How does a protein grip a surface that offers exposed strand backbone, aromatic rings and charged side chains all together? Backbone needs hydrogen-bond partners in the right geometry, rings need nonpolar cover, and charges are costly to bury alone. That is the problem posed by this site on glutaredoxin 2 from Jonesia, and our binder is a nanobody.

Here is the target sequence: MAASDALVVLYSRSTCPLCDDARATVERVCRDVGATWTEILIDDSPSLIAAFGEYVPVVEVGGVQQGFWHIDSQRLRRAVERSQPGG

And here is the starting nanobody: QVQLVESGGGLVQAGGSLRLSCAASGISVRDHPMAWYRQDPGKQRALVARIKTGGSLIYDDSVKGRFTISRDNAKNTVHLQMNSLKPEDTAVYYCNALDKEEHYFYWGQGTQVTVSS

Backbone model:
């Protein structure tokens, strides 16, 4: 599978109480700053489950995981802005 | 400020060994889950090994029995002992810390491991 082209990746799983709030935060921040984003369900990947299963939702910006569980919108915004051309 | 600085990477022949080190500052390796990840070109970072605050260990199946994660609380360092290395272990290896209070990941800059056949 090719690497995601989206700047922001949300890792989630099908049974995930915190994922709806995280998804809403990612969507809003990315809309506000004009960044692309996508969601990856980890359910079918043993390696992603081992890495992130206890910590979903996990947010990654530019290939680097930034936060987990409760996604801080201002920290996410700053990480996205540092990764965008021209800021 | 949290910093993680990796060292110990390099070129090694298949069957050989390397010991990676991660020096942490601004965060305690005793009180936070610490891990090593690897990244192949064009791929996501993948967990290699994690040591949880309670001492529980997680290893990717491909490295079980060959790699050992450990920490030195007095020096505030984390290590990855890599034995019986194979060419497929070639990757950039990253030190990682989880801050459960801030819900945040910290990463090092990475160290290259290259295993020649």

Residues are numbered sequentially along each chain, without an antibody numbering scheme. Every structure and every effect on binding you will hear about is a computer prediction, not a measurement.

At the outset, the nanobody's CDR3 loop lies along the target strand running from Val64 to Phe68. CDR2 reaches the target's Ala51 and Glu54, and framework residues add contacts alongside. This design is the current lead, and each variant is built on, and compared with, the lead of the moment.

We begin in CDR2, with Arg50 to Leu and Ile58 to Val. The pair is predicted to destabilize the complex severely. Arg50 donates a hydrogen bond to the backbone of the target's Ala51, which leucine's side chain cannot do, while Ile58 only grazes the target's Ala50. The variant has no dependable docking arrangement, so there are no new contacts to inspect.

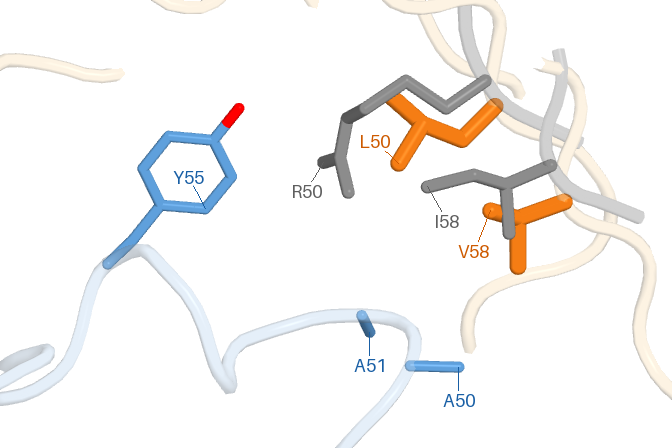
Arg50 to Leu and Ile58 to Val near target Ala50, Ala51 and Tyr55, with old side chains gray, new ones orange and target residues blue. In every panel, a dashed line is a polar contact in that particular model; only those that persist from model to model count as bonds in the text.

Next comes Arg50 to Trp, with Glu102 to Asp in CDR3. The predicted effect is strongly negative, and again the binder's placement is uncertain. Tryptophan swaps a flexible hydrogen-bond donor for a rigid ring, and aspartate shortens the side chain that forms a salt bridge with the target's Arg75. Either could be responsible.

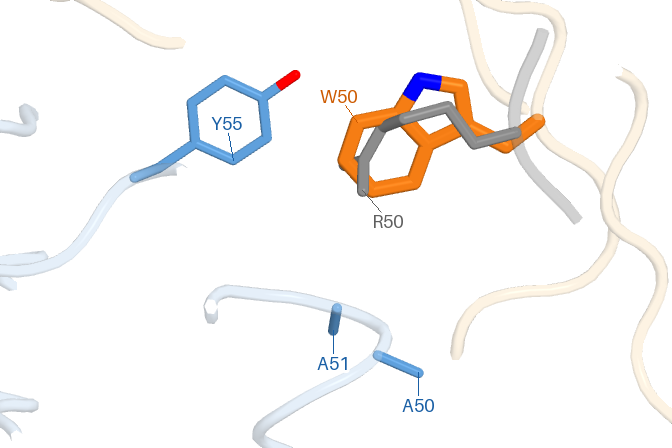
Arg50 to Trp beside target Ala50, Ala51 and Tyr55.

Lys52 to Trp, combined with Leu98 to Ile, is expected to reduce affinity sharply. The binder's Lys52 pairs with the target's Glu54, and tryptophan has no charge to offer. Leu98 rests against the target's Tyr55 and Phe68, where isoleucine would move a branch closer to the backbone. No reliable complex emerges, and we cannot divide the blame.

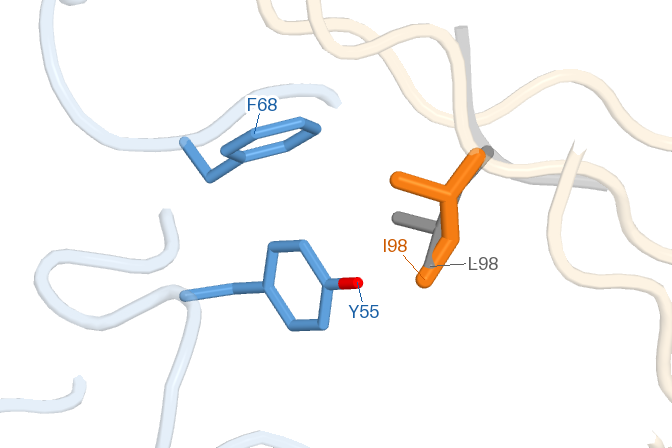
Leu98 to Ile beside target Tyr55 and Phe68.

Now take Arg50 to Ile alone. It is predicted to be very harmful, leaving the nanobody without a settled position. All three hydrophobic replacements here have fared alike, and this one isolates the position. I infer that arginine's long polar reach to the target's Ala51 backbone matters.

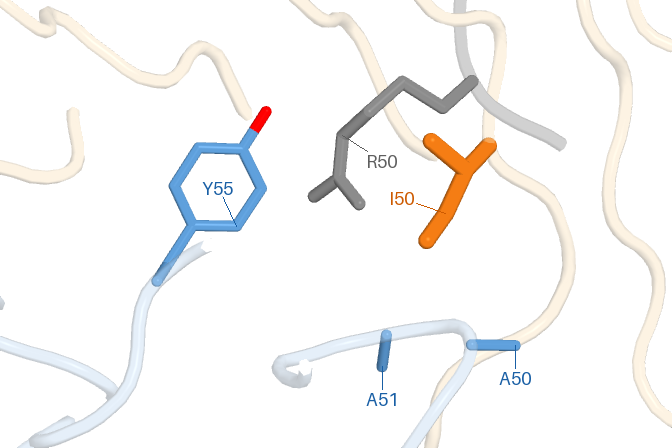
Arg50 to Ile near target Ala50, Ala51 and Tyr55.

In CDR3, Phe105 to Leu is predicted to destabilize the complex greatly. The phenylalanine touches the target's Val58 and the stretch from Gln65 to Phe68, while its backbone hydrogen-bonds to that of Gln66. Leucine is also hydrophobic, yet yields no trustworthy fit, which suggests that the ring's size and flat shape count.

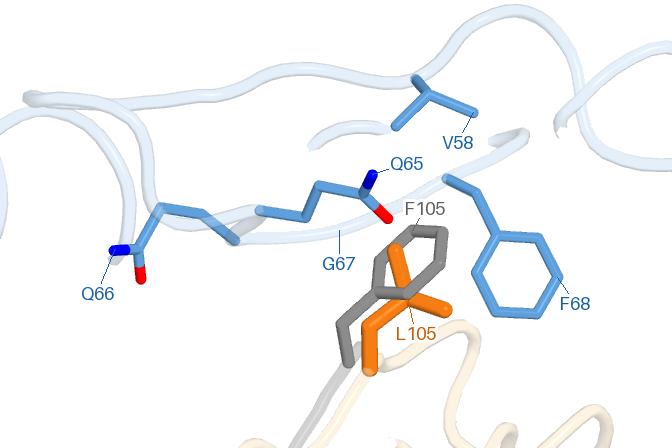
Phe105 to Leu among target Val58, Gln65, Gln66, Gly67 and Phe68.

His103 to Tyr is predicted to be harmless, with no clear gain. The binder keeps its backbone hydrogen bond to the target's Phe68, and the larger ring extends the contact from the target's His70 to Phe68 and Trp69. Touching more surface apparently buys little here, and we keep histidine.

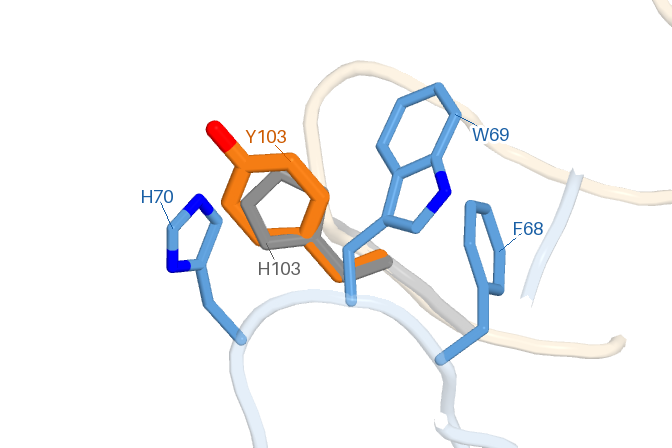
His103 to Tyr beside target Phe68, Trp69 and His70.

With His103 to Arg, the predicted effect is strongly negative. Arginine could in principle make the same backbone bond, but the complex is no longer modelled with any certainty. A long, charged chain may suit the target's neighbouring rings poorly, though the contacts cannot tell us.

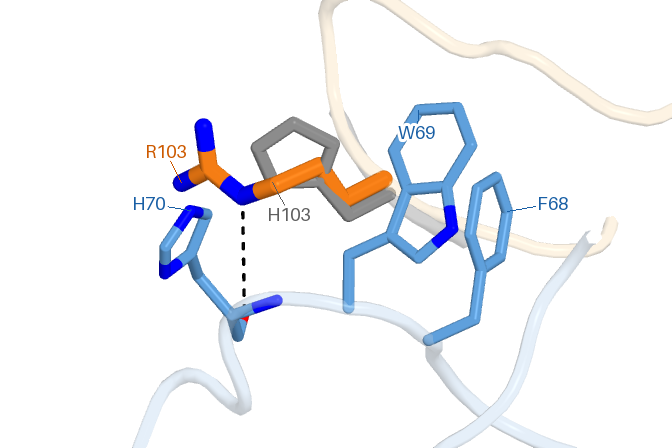
His103 to Arg beside target Phe68, Trp69 and His70.

Phe105 to Glu is expected to reduce affinity drastically, and no credible binding geometry remains. It puts a carboxylate where the ring covered the target's Val58, Gly67 and Phe68. Like leucine, glutamate lacks the broad aromatic face, and burying its charge would probably add a further cost.

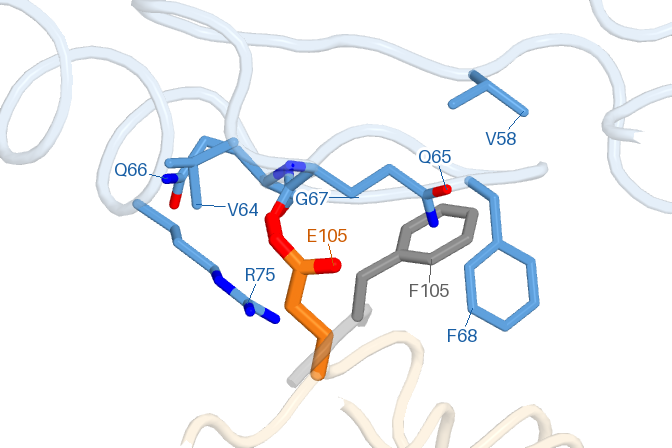
Phe105 to Glu with target Val58, the strand from Val64 to Phe68, and Arg75.

The following variant pairs Thr53 to Val in CDR2 with His103 to Gly. Together they are predicted to stabilize the complex substantially. Position 53 makes no persistent contact with the target before or after. Gly103 keeps the backbone bond to the target's Phe68 but gives up the contact with His70. The binder's Glu102 also loses its backbone hydrogen bond to the target's Arg75, and Tyr104 leaves the target's Gln66.

Those losses do not explain a gain. Glycine's freedom may let the loop settle better, or valine may influence CDR2 from within. Both mutations are carried forward in what becomes the current lead.

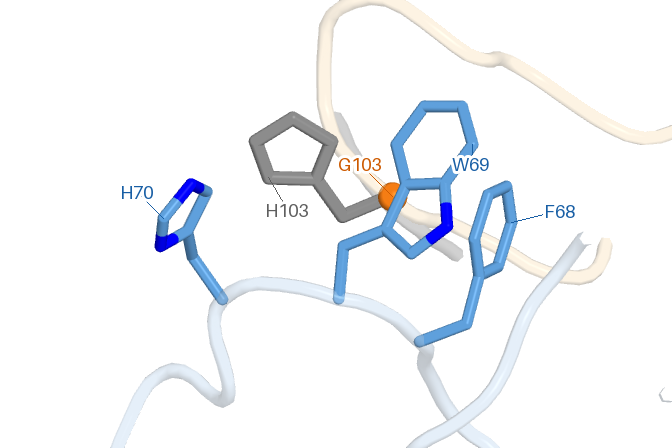
His103 to Gly beside target Phe68, Trp69 and His70.

On that background we try Gly103 to Arg with Tyr104 to Phe. This combination is predicted to be very harmful, with no well-defined complex. Arginine at 103 has already fared badly alone, so we learn little about removing the hydroxyl from Tyr104, which lies against the target's Arg75.

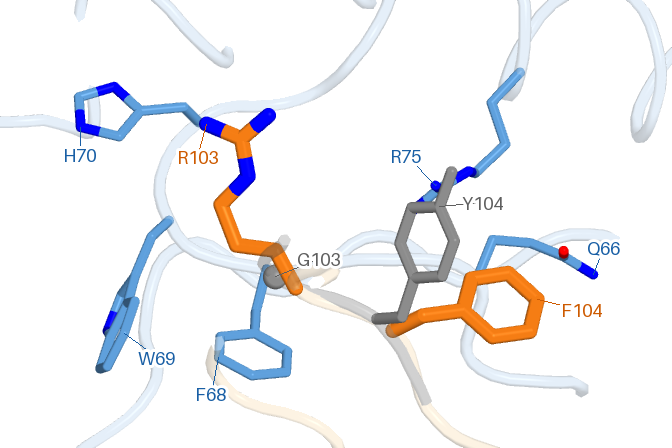
Gly103 to Arg and Tyr104 to Phe near target Gln66, Phe68, Trp69, His70 and Arg75.

Leu98 to Ile with Gly103 to His is expected to reduce affinity. Isoleucine still meets the target's Tyr55 and Phe68. Histidine keeps the backbone bond and touches the target's Phe68, Trp69 and His70, and the lost contacts of the binder's Glu102 and Tyr104 return.

In the framework, however, Gln44 loses touch with the target's Gly63, and Arg45 loses its backbone hydrogen bonds to Gly63 and Gln65. One end of the interface seems to gain at the other's expense. That fits a role for glycine in seating the binder, but isoleucine could contribute too.

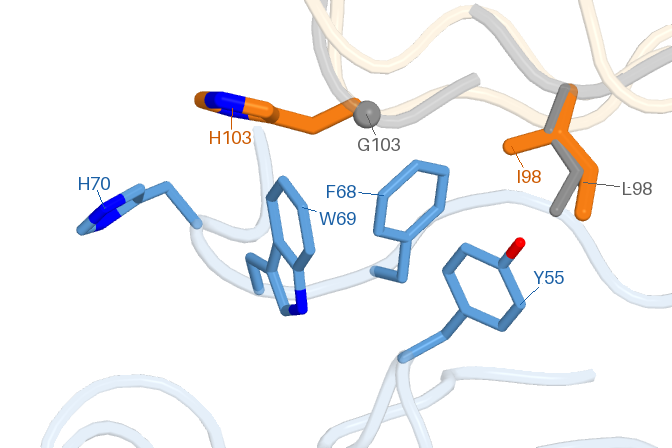
Gly103 to His and Leu98 to Ile with target Tyr55, Phe68, Trp69 and His70.

For Pro33 to Ala in CDR1 together with Gly103 to Val, the predicted effect is heavily negative, and the docking becomes unreliable. Pro33 only brushes the target's Tyr55, but may help shape its own loop. Valine's branching could restrict the backbone that bonds to the target's Phe68. Neither idea is tested separately.

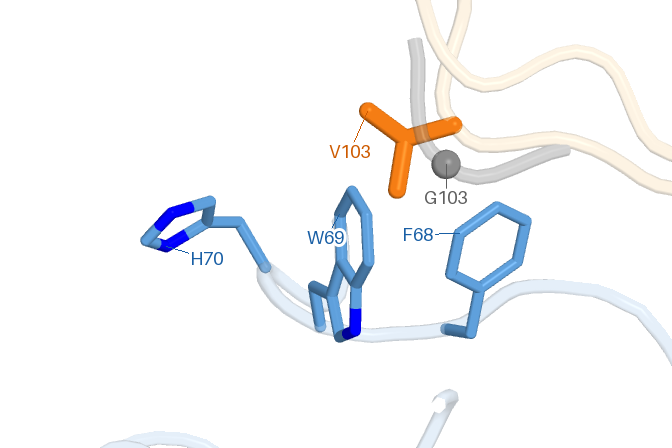
Gly103 to Val near target Phe68, Trp69 and His70.

Ile58 to Val, this time alone, is expected to enhance affinity. The binder's side chain loses a methyl group and still just skims the target's Ala50, so the contacts offer no explanation. We keep it in the current lead. The result also suggests that Arg50 to Leu was the trouble in the first variant, although the background differs.

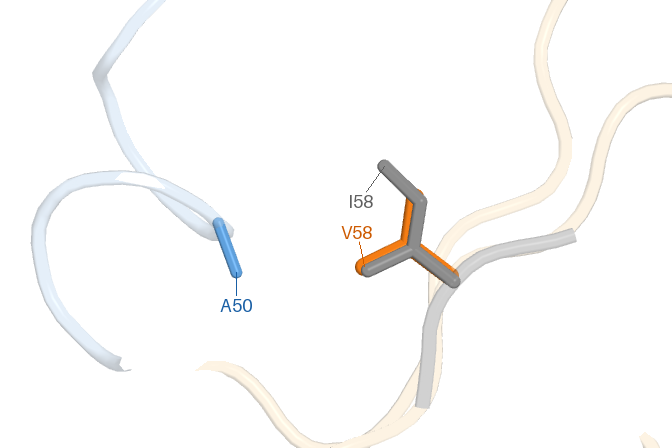
The binder's Ile58 to Val beside target Ala50.

Tyr104 to Trp is predicted to destabilize the complex markedly. Both rings lie against the target's Arg75, and aromatic faces generally suit arginine's flat, positive end. The contact survives, so it does not account for the drop; perhaps the larger ring is awkward to accommodate.

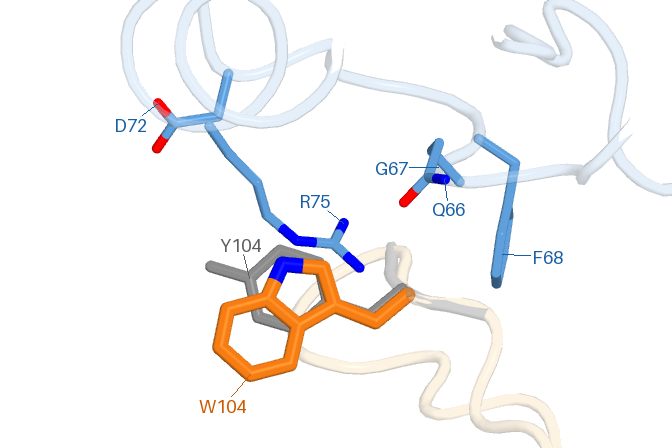
Tyr104 to Trp with target Gln66, Gly67, Phe68, Asp72 and Arg75.

Leu98 to Thr with Tyr104 to Arg is predicted to be highly harmful. Threonine still reaches the target's Tyr55 and Phe68, though with less nonpolar surface, and the new arginine sets a positive charge beside the target's Arg75. The binder's Arg45 loses its backbone bond to the target's Gln65, and Phe105 loses contact with the target's Phe52. Repulsion and poorer packing are both plausible causes.

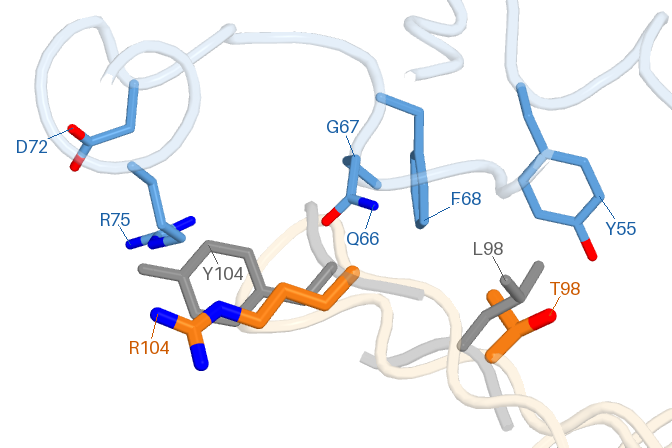
Tyr104 to Arg and Leu98 to Thr with target Tyr55, Gln66, Gly67, Phe68, Asp72 and Arg75.

Gly103 to Pro with Phe105 to Leu is expected to reduce affinity greatly, and yields no convincing complex. Proline stiffens the backbone and has no amide hydrogen to donate, just where the loop bonds to the target's Phe68. But leucine at 105 was already damaging alone, so proline's share is unknown.

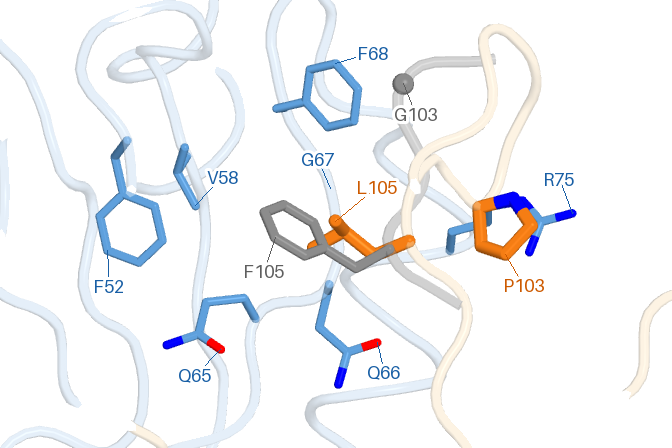
Phe105 to Leu and Gly103 to Pro, laid onto the earlier design's pose, with target Phe52, Val58, Gln65 through Phe68, and Arg75.

Ser56 to Gly, in CDR2, is predicted to leave affinity essentially unchanged. Neither residue holds a lasting contact with the target, so this is unsurprising, and serine stays.

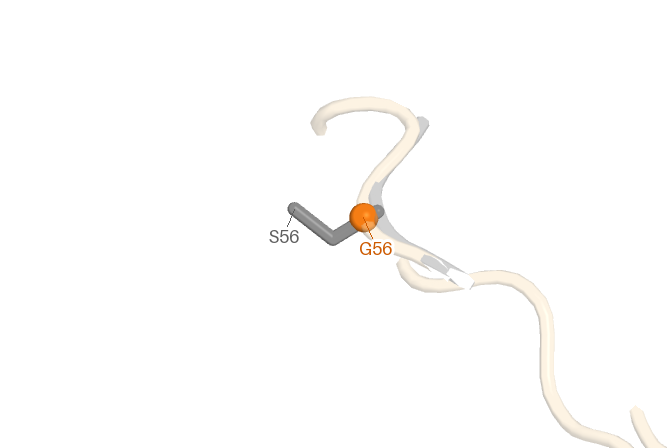
Ser56 to Gly, with no target residue close enough to be drawn.

The best design overall therefore carries Thr53 to Val, Ile58 to Val and His103 to Gly. Its interface is confidently modelled, and its predicted binding is much better than at the start.

Its sequence is: QVQLVESGGGLVQAGGSLRLSCAASGISVRDHPMAWYRQDPGKQRALVARIKVGGSLVYDDSVKGRFTISRDNAKNTVHLQMNSLKPEDTAVYYCNALDKEEGYFYWGQGTQVTVSS

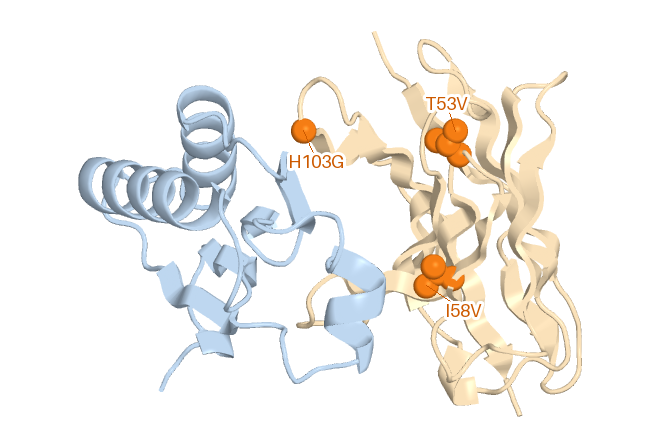
The whole final complex, with the target pale blue, the binder pale orange and the side chains changed from the start as orange spheres.

So what does this target want? The predictions favor a binder that satisfies the target's backbone from Gly63 to Phe68, using the binder's Arg45, Gly103, Phe105 and Trp107. They favor phenylalanine at 105, covering the target's Phe52, Val58 and strand, and arginine at 50, reaching the backbone of Ala51. Tyrosine at 104 suits the target's Arg75. Leu98 and Lys100 against the target's aromatic rings, and Lys52 opposite its Glu54, are worth retaining, though none is tested alone.

At the margins, the predictions favor valine at binder position 58, and glycine at 103 together with valine at 53. They argue against hydrophobic replacements for Arg50, leucine or glutamate at 105, arginine at 103 and tryptophan at 104, and probably against positive charge facing the target's Arg75. Above all, they favor keeping those anchors intact over simply adding contact with larger side chains.